The target is a methylated-DNA-[protein]-cysteine S-methyltransferase DNA binding domain-containing protein from the Microgenomates group.

Target sequence: MTIEEKVFKLVLTIPKGRVTTYKEIARILKINPRRIGTILHKNTNPDIIPCHRVVKSDGSLANGYAFGGMKEQKRKLQEEGIILKKNKIDLSRFFFTFSGYDVA

Starting nanobody, numbered sequentially along its chain: EVQLVESGGRLVRTGGSLRLSCAASGSISSIFFRGWFRQAPGKEREVVALIPVDSGSAWHADFVKGRFTISRDNAKNTVYLQMNSLKPEDTAVYYCAALSIRSFKFYWGQGTQVTVSS

A model of the two together, with the target as the first chain:
């Protein structure tokens, strides 16, 4: 699998109501975090591939969310039951950890 | 370019089993995932299971782990979903899917209805 395929596979596995970070995906794949953002912008199926569930490592929303910006990302996350305070997500509560058995 | 045809959906009782099939044809060389999604009435389409086209491991959503198993037969270009211990909340239209790397486009079958009665 290519790096792009691996990124989309990981994103597809993030459950509703949970989030991960650009840095976490980059750590797992051993690539630069800014490549994750570039790859996720190639998503043409935002209702199916849940790129809105990828946030910054401090819990803040991505200002470059391609499918309606930060406002639309916030709306989607709130519909899933994620609580934001000042546009930040409490990662201790909502962070999803990828399983090594689920990545391959 | 890619056609997916599901079969096997029907009415079953709670606790029952069912096997879904999905045959692929057309320009399948760019496909890197096959999978099953489902959509219950009034709900969003959700991923059930994924399997890479290569030798990688299958993935199953937590809500079906231990009950559903995705598998493939590469000679027939077919993926399967074995569904055991069915519950009423599994009632949905089940869609076979294929994801193309080149276009980042999903190809979808027309869906097969699974209904689990109490």

Every statement about binding here rests on evaluating predicted structures, so structures and outcomes alike are computed rather than measured.

## Candidate 1: L50F

Binder Leu50, in CDR2, rests against Leu12 on a target helix. With L50F introduced, predicted affinity for the target rises. Phe50 spans target Lys9, Leu12 and Thr13, and binder Phe33 also comes into contact with Leu12. The broader ring probably covers the helix face more fully than leucine can. This candidate becomes the parent, the design on which further mutations are made.

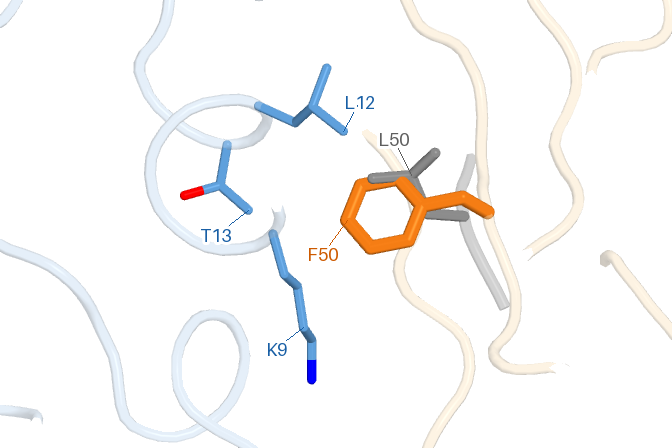
L50F, with the old side chain in gray, the new one in orange, and target Lys9, Leu12 and Thr13 in blue. The close-ups each come from a single predicted structure, whose polar contacts are dashed; the text follows the consensus of the predictions, so the two can differ.

## Candidate 2: F106Y

F106Y adds a hydroxyl to a CDR3 ring that lies against target loop residues Asn45, Ile48 and Ile49. The binder bearing it is predicted to underperform the parent by a wide margin. It cannot be placed reliably on the target, so its contacts are unknown. One plausible cost is burying a polar group beside the isoleucines without a hydrogen-bond partner. Phe106 stays.

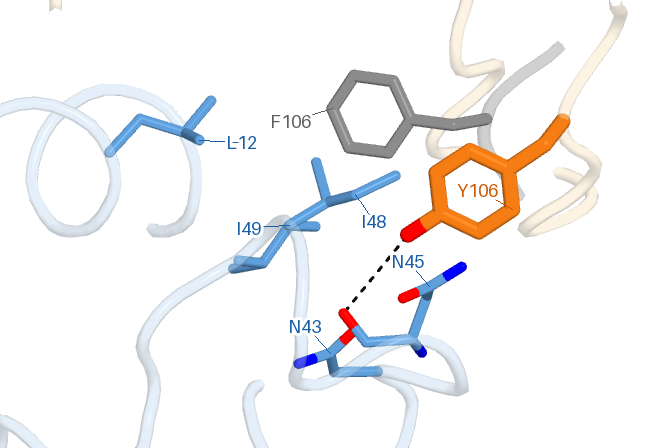
F106Y among target Leu12, Asn43, Asn45, Ile48 and Ile49.

## Candidate 3: W59R

Trp59 in CDR2 contacts target Thr13 and Tyr101 and forms a hydrogen bond with Asp102. The W59R variant is a much weaker binder than the parent in the prediction, and no trustworthy arrangement of the complex emerges. Arginine can pair with aspartate, but a flexible, charged chain apparently cannot replace the broad indole surface here. Trp59 is retained.

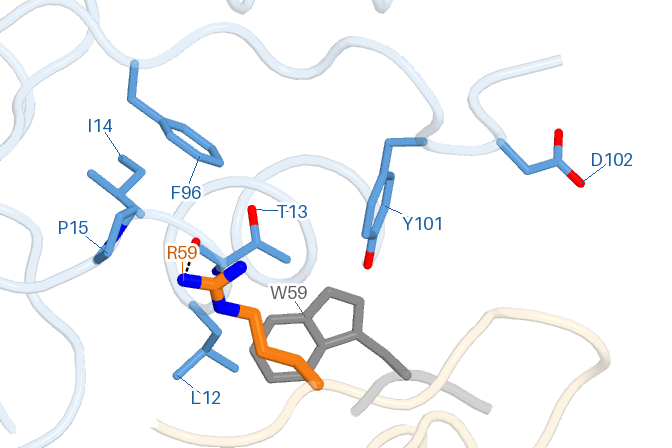
W59R with nearby target residues, including Thr13, Tyr101 and Asp102.

## Candidate 4: F32H

The CDR1 residue Phe32 leans on target Glu5. Once F32H is introduced, the nanobody is expected to bind more weakly. The modelled pose is too uncertain to give new contacts, though the smaller, more polar imidazole may cover the glutamate's methylene groups less well. The mutation is dropped.

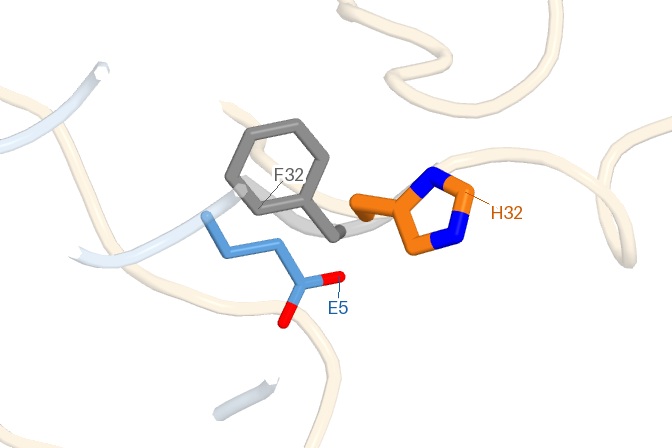
F32H beside target Glu5.

## Candidate 5: K105H

Lys105 in CDR3 only grazes target Thr44 and Asn45. With K105H introduced, computed affinity holds steady. Histidine is just as marginally involved with those residues, which suggests that this side chain contributes little to the interface. The parent keeps Lys105.

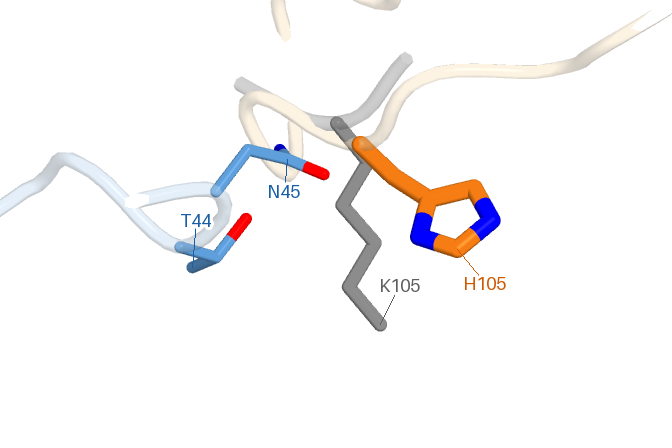
K105H near target Thr44 and Asn45.

## Candidate 6: A58V, I101R and F104L

This candidate combines A58V in CDR2 with I101R and F104L in CDR3. In the parent, Ala58 brushes target Tyr101 and binder Ile101 contacts target Glu5. Phe104 lies against target Glu4, Phe8 and Lys42, with a backbone hydrogen bond to Thr44. The binder bearing all three mutations is predicted to perform like the parent.

Val58 makes no lasting contact, while Arg101 adds a salt bridge to Glu5. Leu104 has backbone bonds to Thr44 and Asn45 but packs only against Phe8, and binder Phe50 loses target Leu12. The salt bridge may offset the lost packing, although the individual effects cannot be separated. None of the three is carried forward.

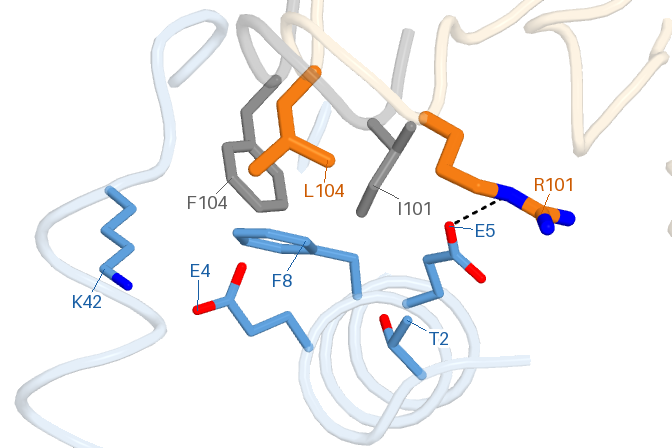
F104L and I101R with target Thr2, Glu4, Glu5, Phe8 and Lys42.

## Candidate 7: F104W

F104W enlarges the binder ring that meets target Glu4, Phe8 and Lys42. This variant is modelled as a stronger binder than the parent. Trp104 contacts Glu4 and Phe8, and backbone hydrogen bonding now reaches Asn45 as well as Thr44. The indole may better fill the space between the target's helix and loop, helping to seat CDR3. The mutation joins the parent.

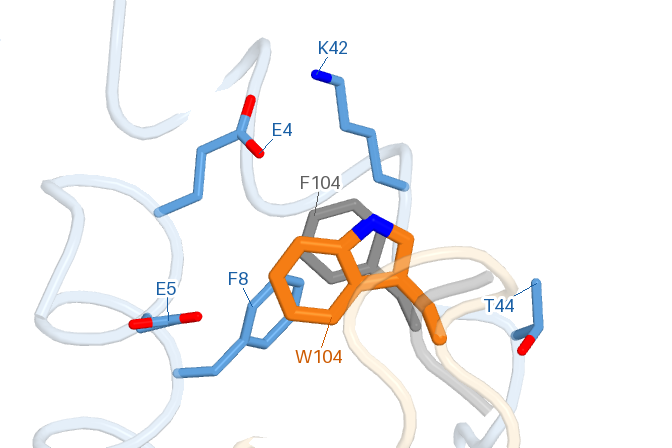
F104W among target Glu4, Glu5, Phe8, Lys42 and Thr44.

## Candidate 8: P52E

Pro52 in CDR2 touches target Met1. Once P52E is introduced, predicted binding becomes weaker. Glu52 keeps the Met1 contact and forms a salt bridge with target Lys9, but binder His60 loses its hydrogen bonds to target Tyr101, and binder Lys65 loses contact with the same tyrosine. In this parent, those losses may outweigh the new charge pair. Pro52 remains.

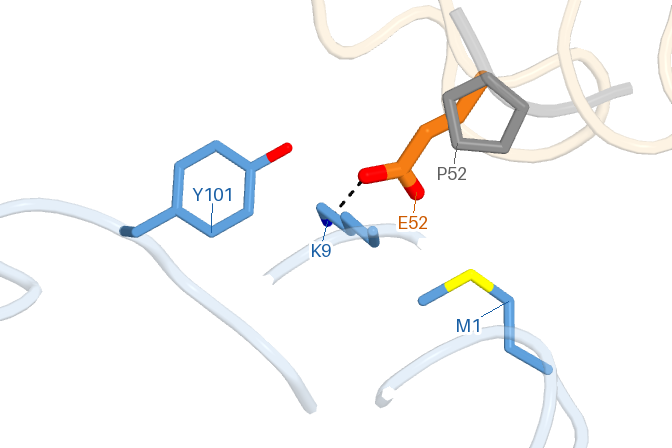
P52E with target Met1, Lys9 and Tyr101.

## Candidate 9: W104Y

W104Y replaces the binder indole lying on target Glu4 and Phe8 with a phenol. With this mutation, modelled affinity is about unchanged. Tyr104 forms a hydrogen bond with Glu4, contacts Phe8 and Lys42, and preserves the backbone bonds to Thr44 and Asn45. The added polar interaction may compensate for the smaller ring. The parent keeps Trp104.

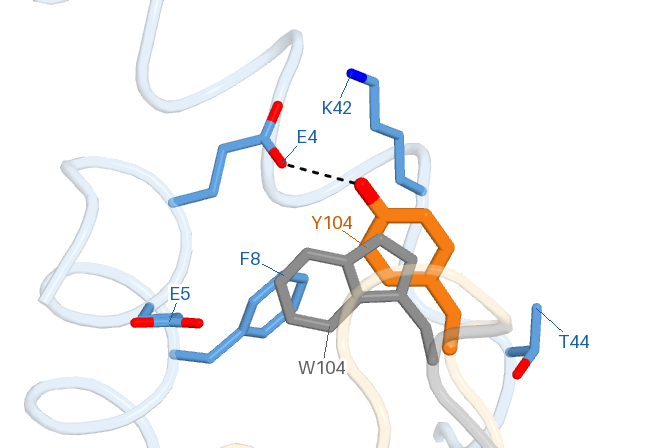
W104Y among target Glu4, Glu5, Phe8, Lys42 and Thr44.

## Candidate 10: F106L

F106L removes the aromatic ring facing target Asn45, Ile48 and Ile49 while keeping the position hydrophobic. The binder bearing it underperforms the parent in the calculation. Leu106 touches the same residues, so the identity of its partners does not explain the decline. Taken with F106Y, the result suggests a site suited to a flat, wholly nonpolar ring. Phe106 is kept.

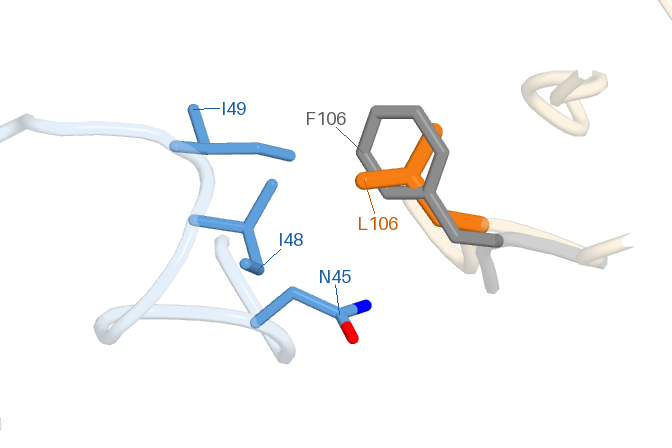
F106L against target Asn45, Ile48 and Ile49.

## Candidate 11: I101S

Binder Ile101 presents a branched hydrocarbon to target Glu5. The I101S variant is predicted to be a stronger binder than the parent. Ser101 stays in contact with Glu5 and adds a hydrogen bond to it. Binder Trp104 also reaches Glu5 and framework Arg45 meets target Ile48, although Phe50 loses Leu12. A small hydrogen-bond donor probably suits the carboxylate better and leaves room for the indole. I101S is carried forward.

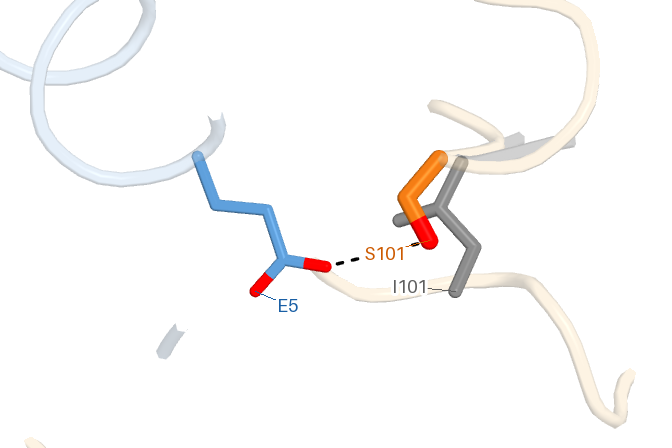
I101S beside target Glu5.

## Candidate 12: L99F

Leu99 in CDR3 makes only glancing contact with target Ile49. Once L99F is introduced, the nanobody becomes a weaker binder in the model. Phe99 reaches target Phe8 and Ile49, binder Phe50 regains Leu12, and Trp59 settles against Asp102. However, binder Arg45 loses Ile48, and His60 loses its backbone bond to target Tyr101. Accommodating the ring may shift this parent at a cost to other contacts. Leu99 stays.

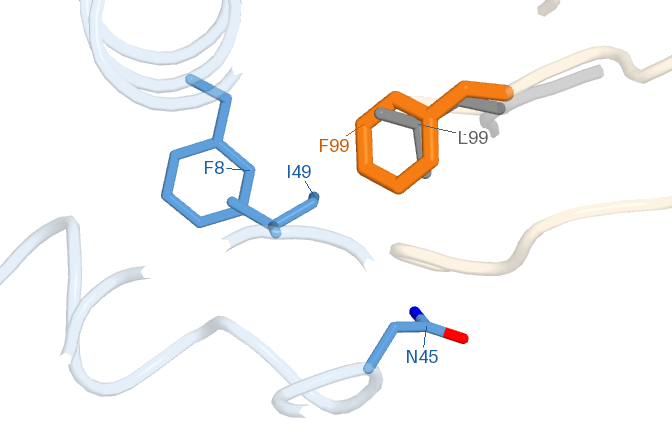
L99F with target Phe8, Asn45 and Ile49.

## Candidate 13: W104L

Binder Trp104 now contacts target Glu4, Glu5, Phe8 and Lys42, with a backbone bond to Thr44. With W104L introduced, predicted affinity falls sharply. Leu104 retains Phe8 and Lys42 but loses both glutamates, and the backbone bond moves to Asn45. Hydrogen bonds from binder Trp59 and His60 to the target also disappear.

Leucine seems too small for this site. Its apparent tolerance in candidate 6 may reflect both the accompanying mutations and the comparison there with the less favorable phenylalanine. Trp104 is retained.

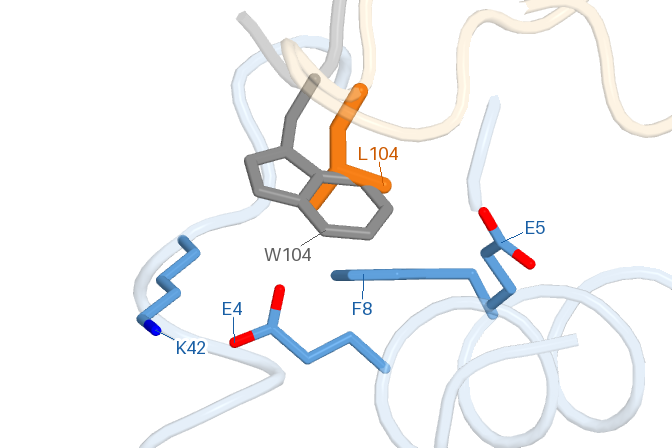
W104L among target Glu4, Glu5, Phe8 and Lys42.

## Candidate 14: F32Y

F32Y places a hydroxyl on the CDR1 ring beside target Glu5. The binder bearing it is expected to underperform the parent. Tyr32 still touches Glu5 and Phe50 regains Leu12, but binder Pro52 loses target Met1 and Trp104 loses Glu5. As with histidine, a more polar ring appears to fit less well here. Phe32 remains.

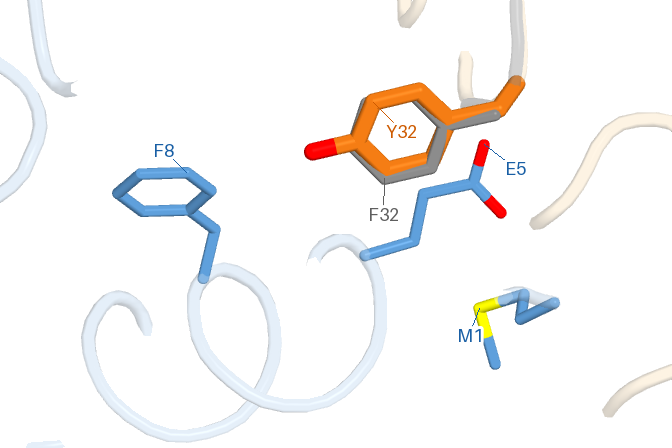
F32Y near target Met1, Glu5 and Phe8.

## Candidate 15: F33L

Phe33 in CDR1 rests on target Leu12. The F33L variant is computed to be a stronger binder than the parent. Leu33 itself scarcely reaches Leu12, but binder Phe50, Trp59 and Leu99 gain packing against target Leu12, Asp102 and Ile49, respectively. Trp59 and His60 give up contacts with target Tyr101, so losing these is not always costly overall. The smaller side chain may let its neighbors settle closer to the target. F33L enters the parent.

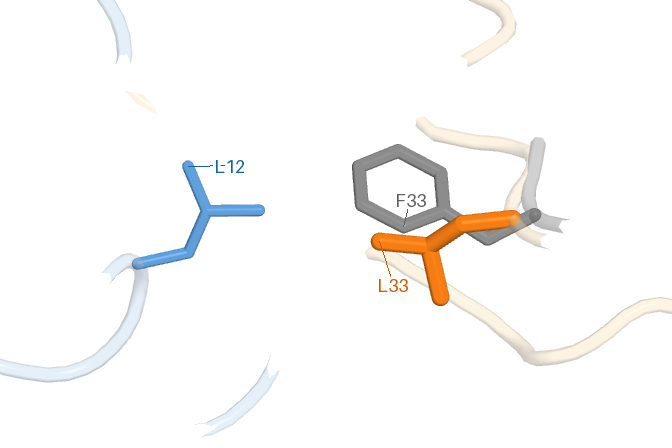
F33L beside target Leu12.

## Candidate 16: P52E, L99F and S103N

Here P52E and L99F are combined with S103N in CDR3. In the parent, Pro52 contacts target Met1 and Lys9, Leu99 contacts Ile49, and Ser103 skims Thr44. Once all three mutations are introduced, predicted binding becomes tighter.

Glu52 adds a salt bridge to Lys9, Phe99 spans Phe8 and Ile49, and Asn103 remains peripheral. Binder Leu33 gains target Lys9, and framework Phe37 and Val47 gain Leu12, while Trp59 loses Asp102. P52E and L99F are each unfavorable alone in earlier parents, both of which contain Phe33. Leu33 may make room for them, but cooperation among the new mutations is also possible, and none can be credited individually. All three are kept.

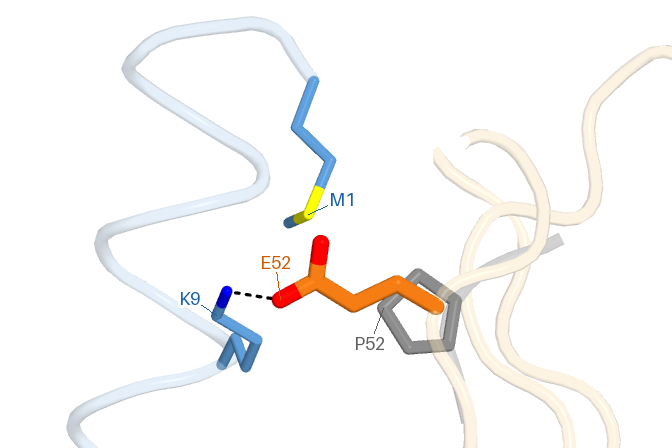
P52E with target Met1 and Lys9.

## What the target favors

Candidate 16 is the best design of the series and is predicted to bind far better than the starting nanobody. It carries F33L, L50F, P52E, L99F, I101S, S103N and F104W.

Final sequence: EVQLVESGGRLVRTGGSLRLSCAASGSISSIFLRGWFRQAPGKEREVVAFIEVDSGSAWHADFVKGRFTISRDNAKNTVYLQMNSLKPEDTAVYYCAAFSSRNWKFYWGQGTQVTVSS

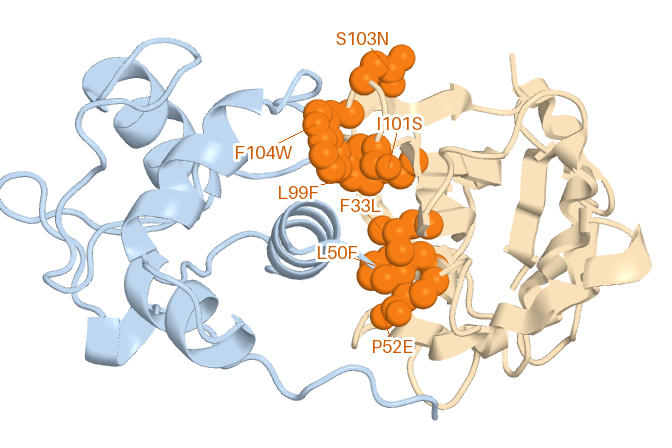
The final complex, with the target in pale blue, the binder in pale orange, and side chains that differ from the start as orange spheres.

The predictions favor aromatic coverage of the target's first helix and the loop holding Ile48 and Ile49. Binder Phe50 covers Lys9, Leu12 and Thr13, Trp59 rests on Thr13, and Phe106 meets Leu12 and both isoleucines, with support from the framework. Binder position 104 does best with tryptophan or tyrosine over target Phe8, accompanied by backbone hydrogen bonds to Thr44 and Asn45.

Around these rings, the models prefer smaller side chains at two binder positions: serine at 101, bonded to target Glu5, and leucine at 33. Glu52, paired with target Lys9, and Phe99 are favored only as tested together, alongside Asn103 and Leu33.

The changes predicted to be most damaging are a hydroxyl on Phe106, arginine in place of Trp59, and leucine in place of Trp104. Leucine at 106 and the more polar rings at 32 are also best avoided.